Scientist: Which surface of the target does this nanobody cover?

Colleague: The target is a DUF1667 domain-containing protein from Eubacteriales, and the binder covers the end of a helix, the strand after it and nearby loops. All structures and binding changes here come from computation, not experiment.

Scientist: These are the sequences, numbered sequentially along each chain rather than by an antibody scheme.

Target: MSKRIEKDLICIVCPNGCRLHGVLTEEGKLEVTGNRCIRGNAFAGTELTNPTRSITTTVKTVFEDFPFLPVRTNGEVPKYAVAAVLEELQRLVVTKRMVCGDVVLENAAETGVNIIATMTI

Starting binder: QVQLVESGGGLVQAGGSLRLSCAVSGRTSSTYDIGWFRQAPGKEREFVATILGSNGTALYADSVKGRFTISRDTAKNMVFLQMNSLKIEDTALYYCAVYFSRSGIIYLDAAYYDYWGQGTQVTVSS

Backbone model:
């Protein structure tokens, strides 16, 4: 049987920052208050069960004219994997020129999510 | 299968120089990056220098920059590490390692390298 989960959250879907109260019952029913729209309800459901995040950061390159390349994930990773993804990105150096949208690293930290370049260098 | 053999280690006084060599044999048709790592007793293996197979660009750890020079003789399939102005803290077992490039990246962490030599000892005395 599932465990009851109850949390206070701040919705990050839009700038309103709605203060939410979410309950995931033992039967798996989601109960949310404080949301102003259906997207706040969906956010709370994800945060109670399997929170995910996207990542935007930079990685080092060998190029003197462009020492840091901006990158992002091409999807969302589980929140618990964010640190592992960032750690791998800190340990690599890009060695070839990139076009915006190129895959820099496949399957970052075993998440199934790729890292893509957001600038051409 | 790739094999790596280091040579050139030895005992040298502080301020002296040594030149390490790494002979690469076996499968060599692919472009590869080659690096030097070192391990002092009781410490983790640390990055020293790498030279990129694609364009010959060299990267150095801050602790050796300006004193060590990595170079490559592609015709002889060898990589060299010229170590000048040696210090006591440079005492370590020195390894060469190969990384077959993956999507235009390299890692400065030993955990990501595929093939390793057996190491050559460098001992710097006062």
């Amino acid at each position: 049987m599932s465990k009851r989960i109850e949390k206070d959250l701040i919705c990050i879907v839009c700038p309103n920052g709605c203060r939410l109260h979410g309950v995931l019952t033992e039967e798996g029913k989601l109960e949310v208050t404080g949301n102003r729209c259906i997207r706040g309800n969906a956010f709370a459901g994800t945060e109670l069960t399997n929170p995910t995040r996207s990542i935007t950061t930079t990685v080092k390159t060998v190029f003197e004219d462009f020492p840091f390349l901006p990158v992002r994930t091409n999807g969302e990773v589980p929140k618990y994997a964010v640190a592992a993804v960032l750690e791998e990105l800190q340990r690599l150096v890009v060695t070839k020129r990139m076009v915006c949208g190129d895959v820099v690293l496949e399957n970052a930290a075993e998440t199934g999510v790729n890292i893509i370049a957001t600038m051409t260098i | 299968q790739v094999q790596l053999v280091e040579s050139g280690g030895g005992l040298v006084q502080a301020g002296g120089s040594l030149r390490l060599s790494c002979a690469v044999s076996g499968r060599t048709s692919s472009t590869y990056d080659i690096g030097w790592f070192r391990q002092a007793p009781g410490k983790e293996r640390e990055f020293v220098a790498t030279i990129l197979g694609s364009n010959g660009t060299a990267l150095y750890a801050d602790s050796v920059k300006g004193r060590f020079t990595i170079s490559r003789d592609t015709a002889k399939n060898m990589v060299f590490l010229q170590m000048n102005s040696l210090k006591i803290e440079d005492t370590a077992l020195y390894y060469c390692a190969v990384y077959f490039s993956r999507s235009g990246i390299i890692y400065l962490d030993a955990a990501y390298y595929d093939y390793w030599g057996q190491g050559t000892q460098v001992t710097v005395s006062s």

In the binder's CDR2, Leu59 touches target Val62. In CDR3, the backbones of Gly104 and Leu108 hydrogen-bond to target Thr95 and Arg91, and Asp109 forms a salt bridge with Arg91. Will the target be bound less tightly after Leu59Phe + Gly104Asp + Leu108Val + Asp109Glu?

Colleague: Yes, far less tightly, the prediction says. No reliable bound arrangement emerges, so contacts cannot identify the culprit.

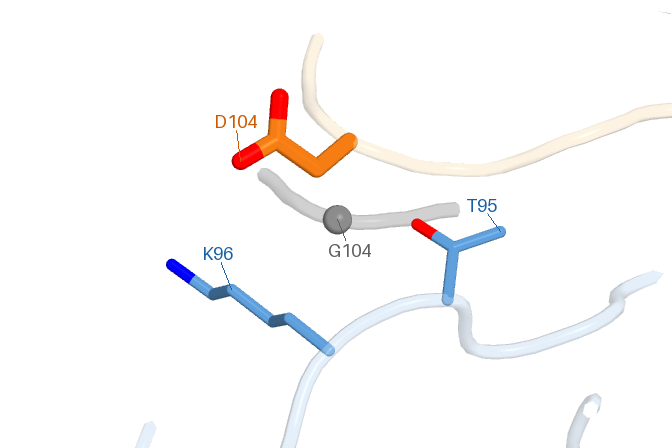
Gly104Asp beside target Thr95 and Lys96, with the old side chain gray, the new orange and target residues blue. The close-ups each come from a single predicted structure, whose polar contacts are dashed; the text follows the consensus of the predictions, so the two can differ.

Scientist: Claim: Asp109Met alone, replacing that salt-bridge partner of target Arg91, makes a better binder than the starting design. Agree or disagree?

Colleague: Disagree; it is predicted to bind worse. Its placement is uncertain, but losing the charge pair plausibly hurts in this setting.

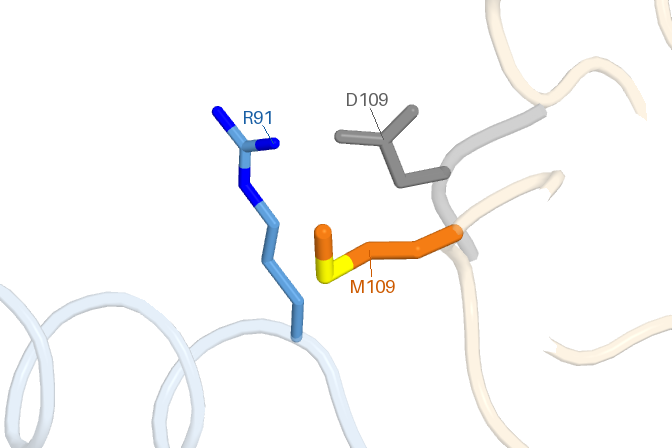
Asp109Met beside target Arg91.

Scientist: Binder Thr57 grazes target Val62, Ile105 rests against target Leu92 and Val94, Asp109 pairs with Arg91, and Ala111 has no steady contact. With Thr57Ile + Ile105Val + Asp109Met + Ala111Arg, does the binder hold on any differently?

Colleague: Yes, it is predicted to hold on better, and becomes the best design so far. Val105 adds target Val104 to its contacts, Met109 lies against Glu88 and Arg91, and Ile57 still only grazes Val62. Arg111 forms a salt bridge with Glu88 and hydrogen-bonds to the backbone of target Asn107. Binder Tyr107 trades its hydrogen bond with Glu88 for contacts with target Val104 and Leu105. Since Asp109Met hurts alone, its companions probably compensate.

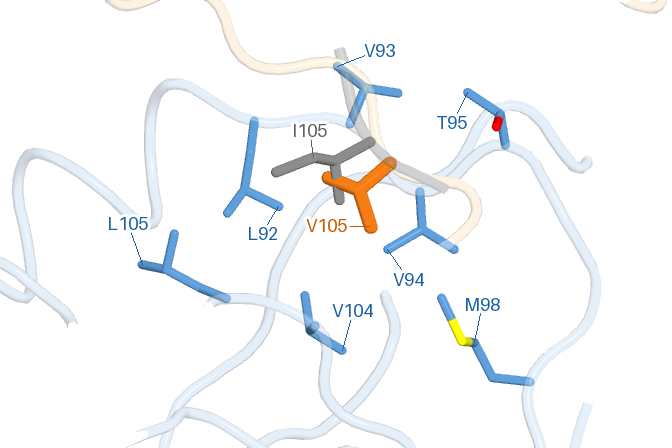
Ile105Val near target Leu92, Val94 and Val104.

Scientist: Binder Ile106 pairs backbones with target Val93 and touches Thr95. Tyr107 meets target Leu92, Val104 and Leu105, Met109 meets Glu88 and Arg91, and Arg111 bridges to Glu88. Briefly: Ile106Val + Tyr107Leu + Met109Ser + Arg111Lys and binding?

Colleague: That impairs predicted binding. Val106 keeps its contacts and Lys111 the salt bridge, but Leu107 reaches only Leu92 and Ser109 just brushes Arg91. The shorter side chains may together cover too little surface.

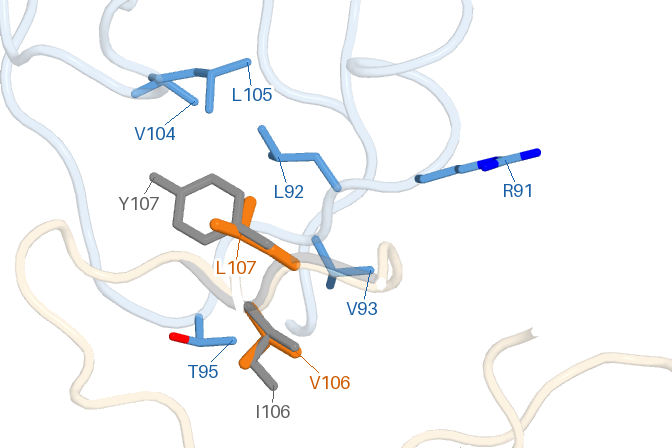
Ile106Val + Tyr107Leu near target Leu92, Val93, Thr95 and Leu105.

Scientist: Binder Gly104 now bonds to the backbones of target Thr95 and Lys96. Val105 touches target Leu92, Val94 and Val104, Leu108 holds Arg91, and Arg111 pairs with Glu88. Predict the outcome of Gly104His + Val105Phe + Leu108Tyr + Arg111Asn on complex formation.

Colleague: It is predicted to be strongly disfavoured, with no dependable structure. Three new rings might crowd the strand, and asparagine cannot form the salt bridge.

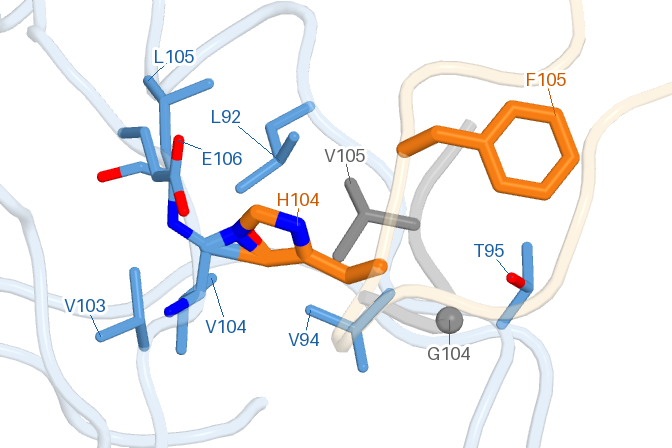
Gly104His + Val105Phe near target Val94, Thr95 and Val104.

Scientist: Binder Leu52 and Gly104 contact target Thr95, Tyr107 lies against target Leu92 and Leu105, and Tyr112 hydrogen-bonds to Glu88. Does Leu52Val + Gly104Ala + Tyr107Asp + Tyr112Trp improve binding?

Colleague: No, it makes predicted binding much worse. The complex is unresolved, though burying aspartate against leucines would probably be costly.

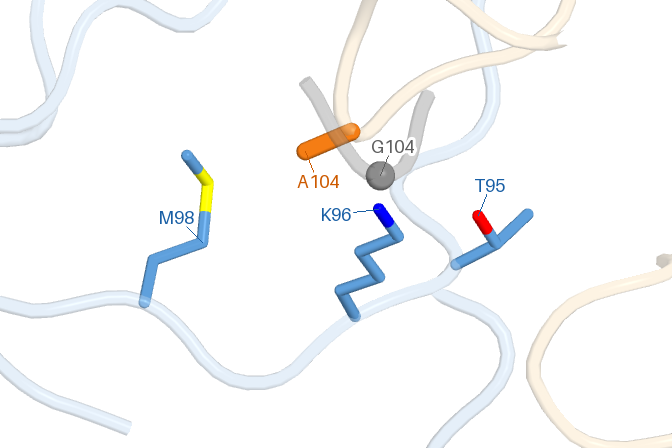
Gly104Ala beside target Thr95, Lys96 and Met98.

Scientist: Take binder Leu52 and Gly104 again, both at target Thr95, with Ile57 near Val62 and Arg111 at Glu88. Will the target be bound less tightly after Leu52Ile + Ile57Val + Gly104Tyr + Arg111Gly?

Colleague: Yes, far less tightly in the prediction, which settles on no clear arrangement. The salt bridge is forfeited, and tyrosine may not fit where glycine brings the backbones close.

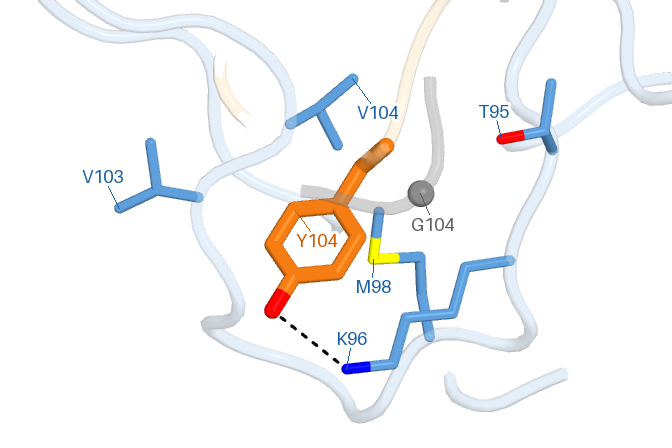
Gly104Tyr near target Thr95, Lys96 and Met98.

Scientist: Binder Tyr107 touches target Leu92 and Leu105 and hydrogen-bonds to the backbone of target Val104. Claim: Tyr107Leu alone beats the best design so far. Agree or disagree?

Colleague: Agree, it is predicted to bind far better, and is carried forward. Leu107 keeps both leucine contacts and adds Glu88, though the hydrogen bond goes, as does Arg111's to target Asn107. A compact aliphatic side chain seems to fit this greasy patch better than a ring. The earlier setback with Tyr107Leu therefore probably comes from its companions or the combination.

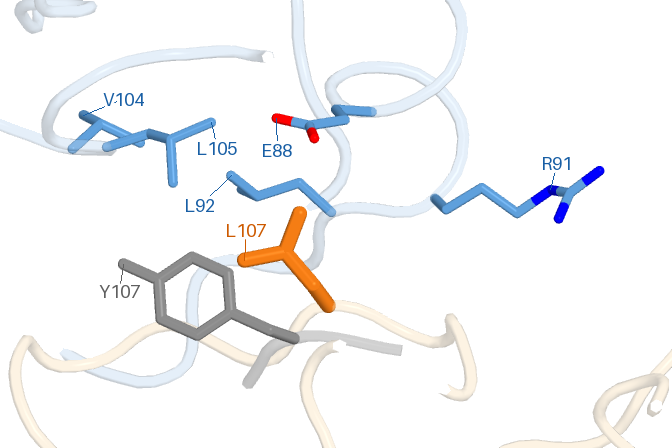
Tyr107Leu near target Glu88, Leu92 and Leu105.

Scientist: Binder Ile106 and Leu108 pair backbones with target Val93 and Arg91, Leu107 fills that patch, and Tyr112 bonds to Glu88. If we swap in Ile106Leu + Leu107Gly + Leu108Gln + Tyr112Arg, does the hold change?

Colleague: Yes, a large loss of hold is predicted. No trustworthy complex appears, but glycine presumably leaves the leucine patch bare.

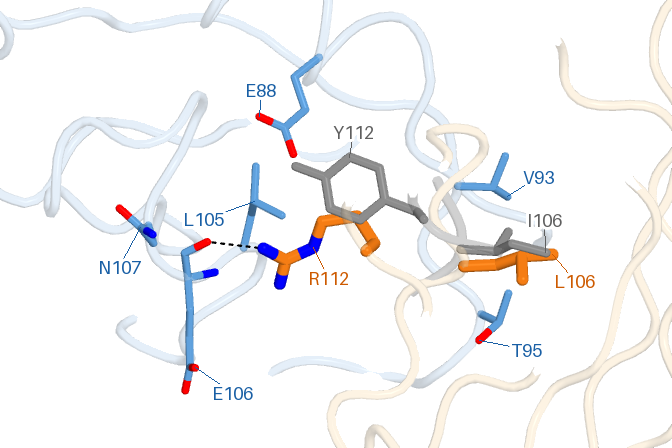
Tyr112Arg + Ile106Leu near target Glu88, Val93 and Thr95.

Scientist: Binder Leu52 touches target Thr95, Leu59 now touches Val93, Leu108 bonds to Arg91, and Arg111 pairs with Glu88. Briefly: Leu52Gln + Leu59Tyr + Leu108Ile + Arg111Asn and binding?

Colleague: That greatly impairs predicted binding. Gln52 gains a hydrogen bond to Thr95, and Tyr59 and Ile108 keep the old contacts. But Asn111 lets go of Glu88, as does Leu107, and Val105 loses target Val104. These losses may outweigh the new bond.

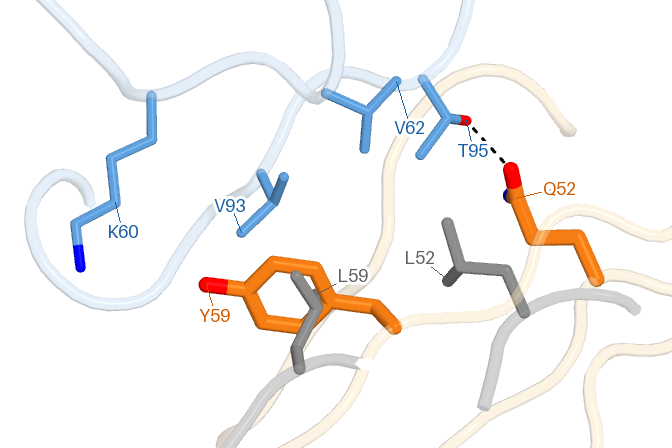
Leu59Tyr + Leu52Gln near target Val62, Val93 and Thr95.

Scientist: Binder Leu59 and Ile106 meet target Val93, Gly104 bonds to Thr95 and Lys96, and Val105 sits against Leu92 and Val94. Predict the outcome of Leu59Tyr + Gly104Trp + Val105Phe + Ile106Phe on complex formation.

Colleague: It is predicted to be heavily disfavoured, and the binder cannot be placed reliably. Three consecutive aromatics may prevent backbone pairing.

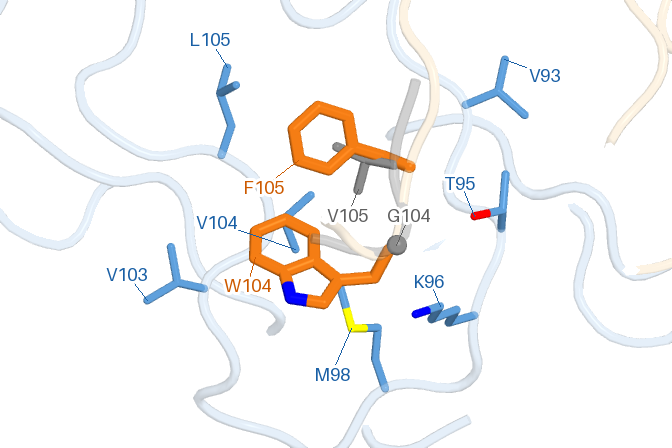
Val105Phe + Gly104Trp near target Thr95, Lys96 and Val104.

Scientist: Binder Leu107, Met109 and Arg111 all contact target Glu88, while Leu108 and Met109 meet Arg91. Does Leu107Phe + Leu108Thr + Met109Asp + Arg111Lys improve binding?

Colleague: No, predicted binding is much worse. Phe107 still reaches the target leucines, Thr108 keeps the backbone bond, and Asp109 restores the Arg91 salt bridge. Yet none of the four now holds Glu88, and Tyr112 loses its hydrogen bond there. Releasing Glu88 may cost more than the restored bridge returns.

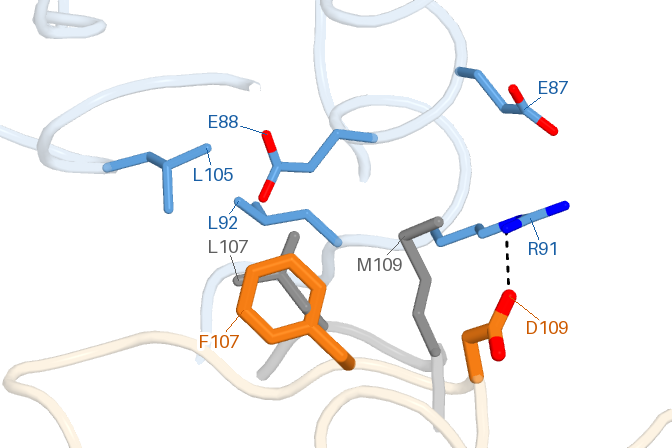
Leu107Phe + Met109Asp near target Glu88, Arg91 and Leu92.

Scientist: Binder Asn55 and Tyr113 have no steady contacts, Ser103 skims target Met98 and Val104, and Tyr112 bonds to Glu88. Will the target be bound less tightly after Asn55Thr + Ser103Gly + Tyr112Ala + Tyr113Trp?

Colleague: No, more tightly by prediction, making this the best design so far. Gly103 skims target Met98 and Val103, and the other three make no steady contact. Binder Ile106 gains side-chain contact with Val93 and Thr95, and Leu108 with Val93, while Leu107 leaves Glu88. The loop may settle better along the strand, but no single substitution can be credited.

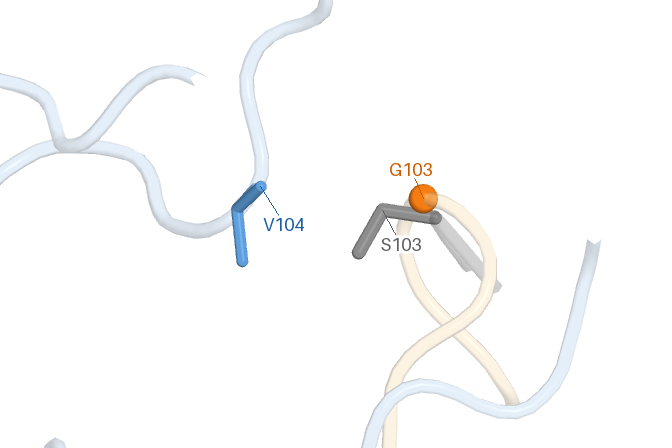
Ser103Gly beside target Val104.

Scientist: Binder Gly103 only brushes target Met98 and Val103. Claim: Gly103Lys makes a better binder. Agree or disagree?

Colleague: Disagree; predicted binding is about equal, so glycine stays. Lys103 forms a salt bridge with target Glu106, but at the rim, water may compete away the benefit.

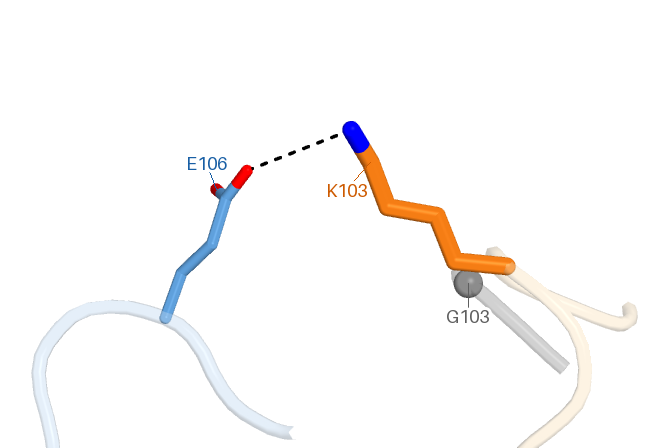
Gly103Lys beside target Glu106.

Scientist: Binder Leu59 touches target Val93, Gly104 bonds to Thr95 and Lys96, Leu107 covers target Leu92 and Leu105, and Leu108 holds Arg91 and Val93. With Leu59Gly + Gly104Pro + Leu107Tyr + Leu108Phe, does the binder hold on any differently?

Colleague: Yes, it is predicted to lose much of its hold, with no credible placement. Proline lacks the amide hydrogen for backbone bonding, and tyrosine reverses an earlier gain.

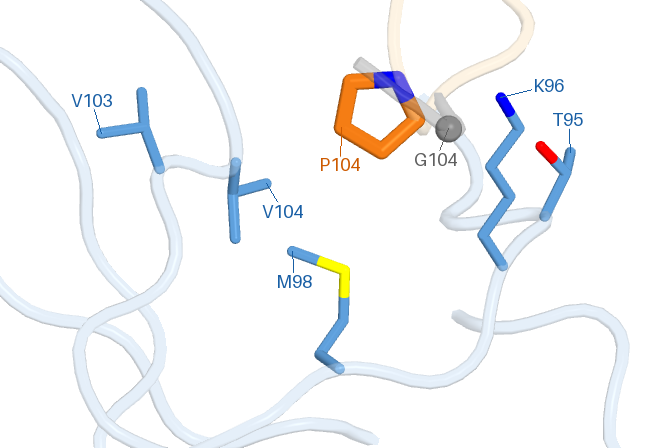
Gly104Pro near target Thr95, Lys96 and Met98.

Scientist: Which design is best overall?

Colleague: The one carrying Asn55Thr + Thr57Ile + Ser103Gly + Ile105Val + Tyr107Leu + Asp109Met + Ala111Arg + Tyr112Ala + Tyr113Trp. Its interface is confidently modelled, and it is predicted to bind far better than the start.

Its sequence: QVQLVESGGGLVQAGGSLRLSCAVSGRTSSTYDIGWFRQAPGKEREFVATILGSTGIALYADSVKGRFTISRDTAKNMVFLQMNSLKIEDTALYYCAVYFSRGGVILLMARAWDYWGQGTQVTVSS

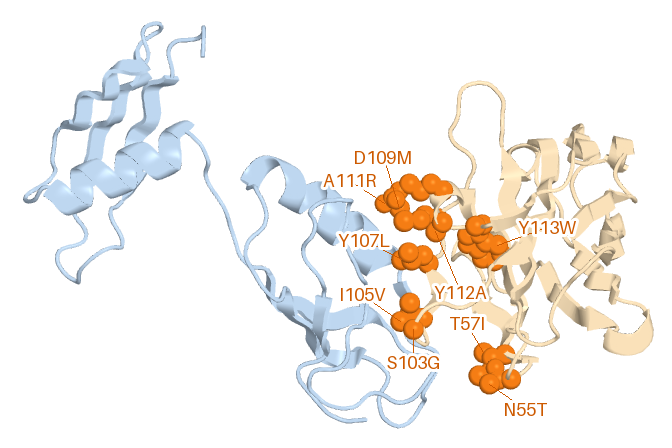
The final complex, target pale blue and binder pale orange, with side chains that differ from the start as orange spheres.

Scientist: What does this target want from a binder?

Colleague: The predictions favor a CDR3 that pairs its backbone with the target from Arg91 to Lys96, through binder Gly104, Ile106 and Leu108. They favor modest aliphatic side chains alongside: Val105 against target Leu92, Val94 and Val104, and, best supported, Leu107 against target Leu92 and Leu105. At the helix, they favor Arg111 pairing with Glu88, with Met109 working in that company. Nonpolar Leu52, Ile57 and Leu59 in CDR2 cover target Thr95, Val62 and Val93.

They argue against crowding the strand with aromatics, stripping or charging binder position 107, and giving up the Glu88 salt bridge. Every variant replacing Gly104 fares far worse, though always with other substitutions, so glycine is the cautious choice. An extra salt bridge from binder position 103 brings no predicted gain.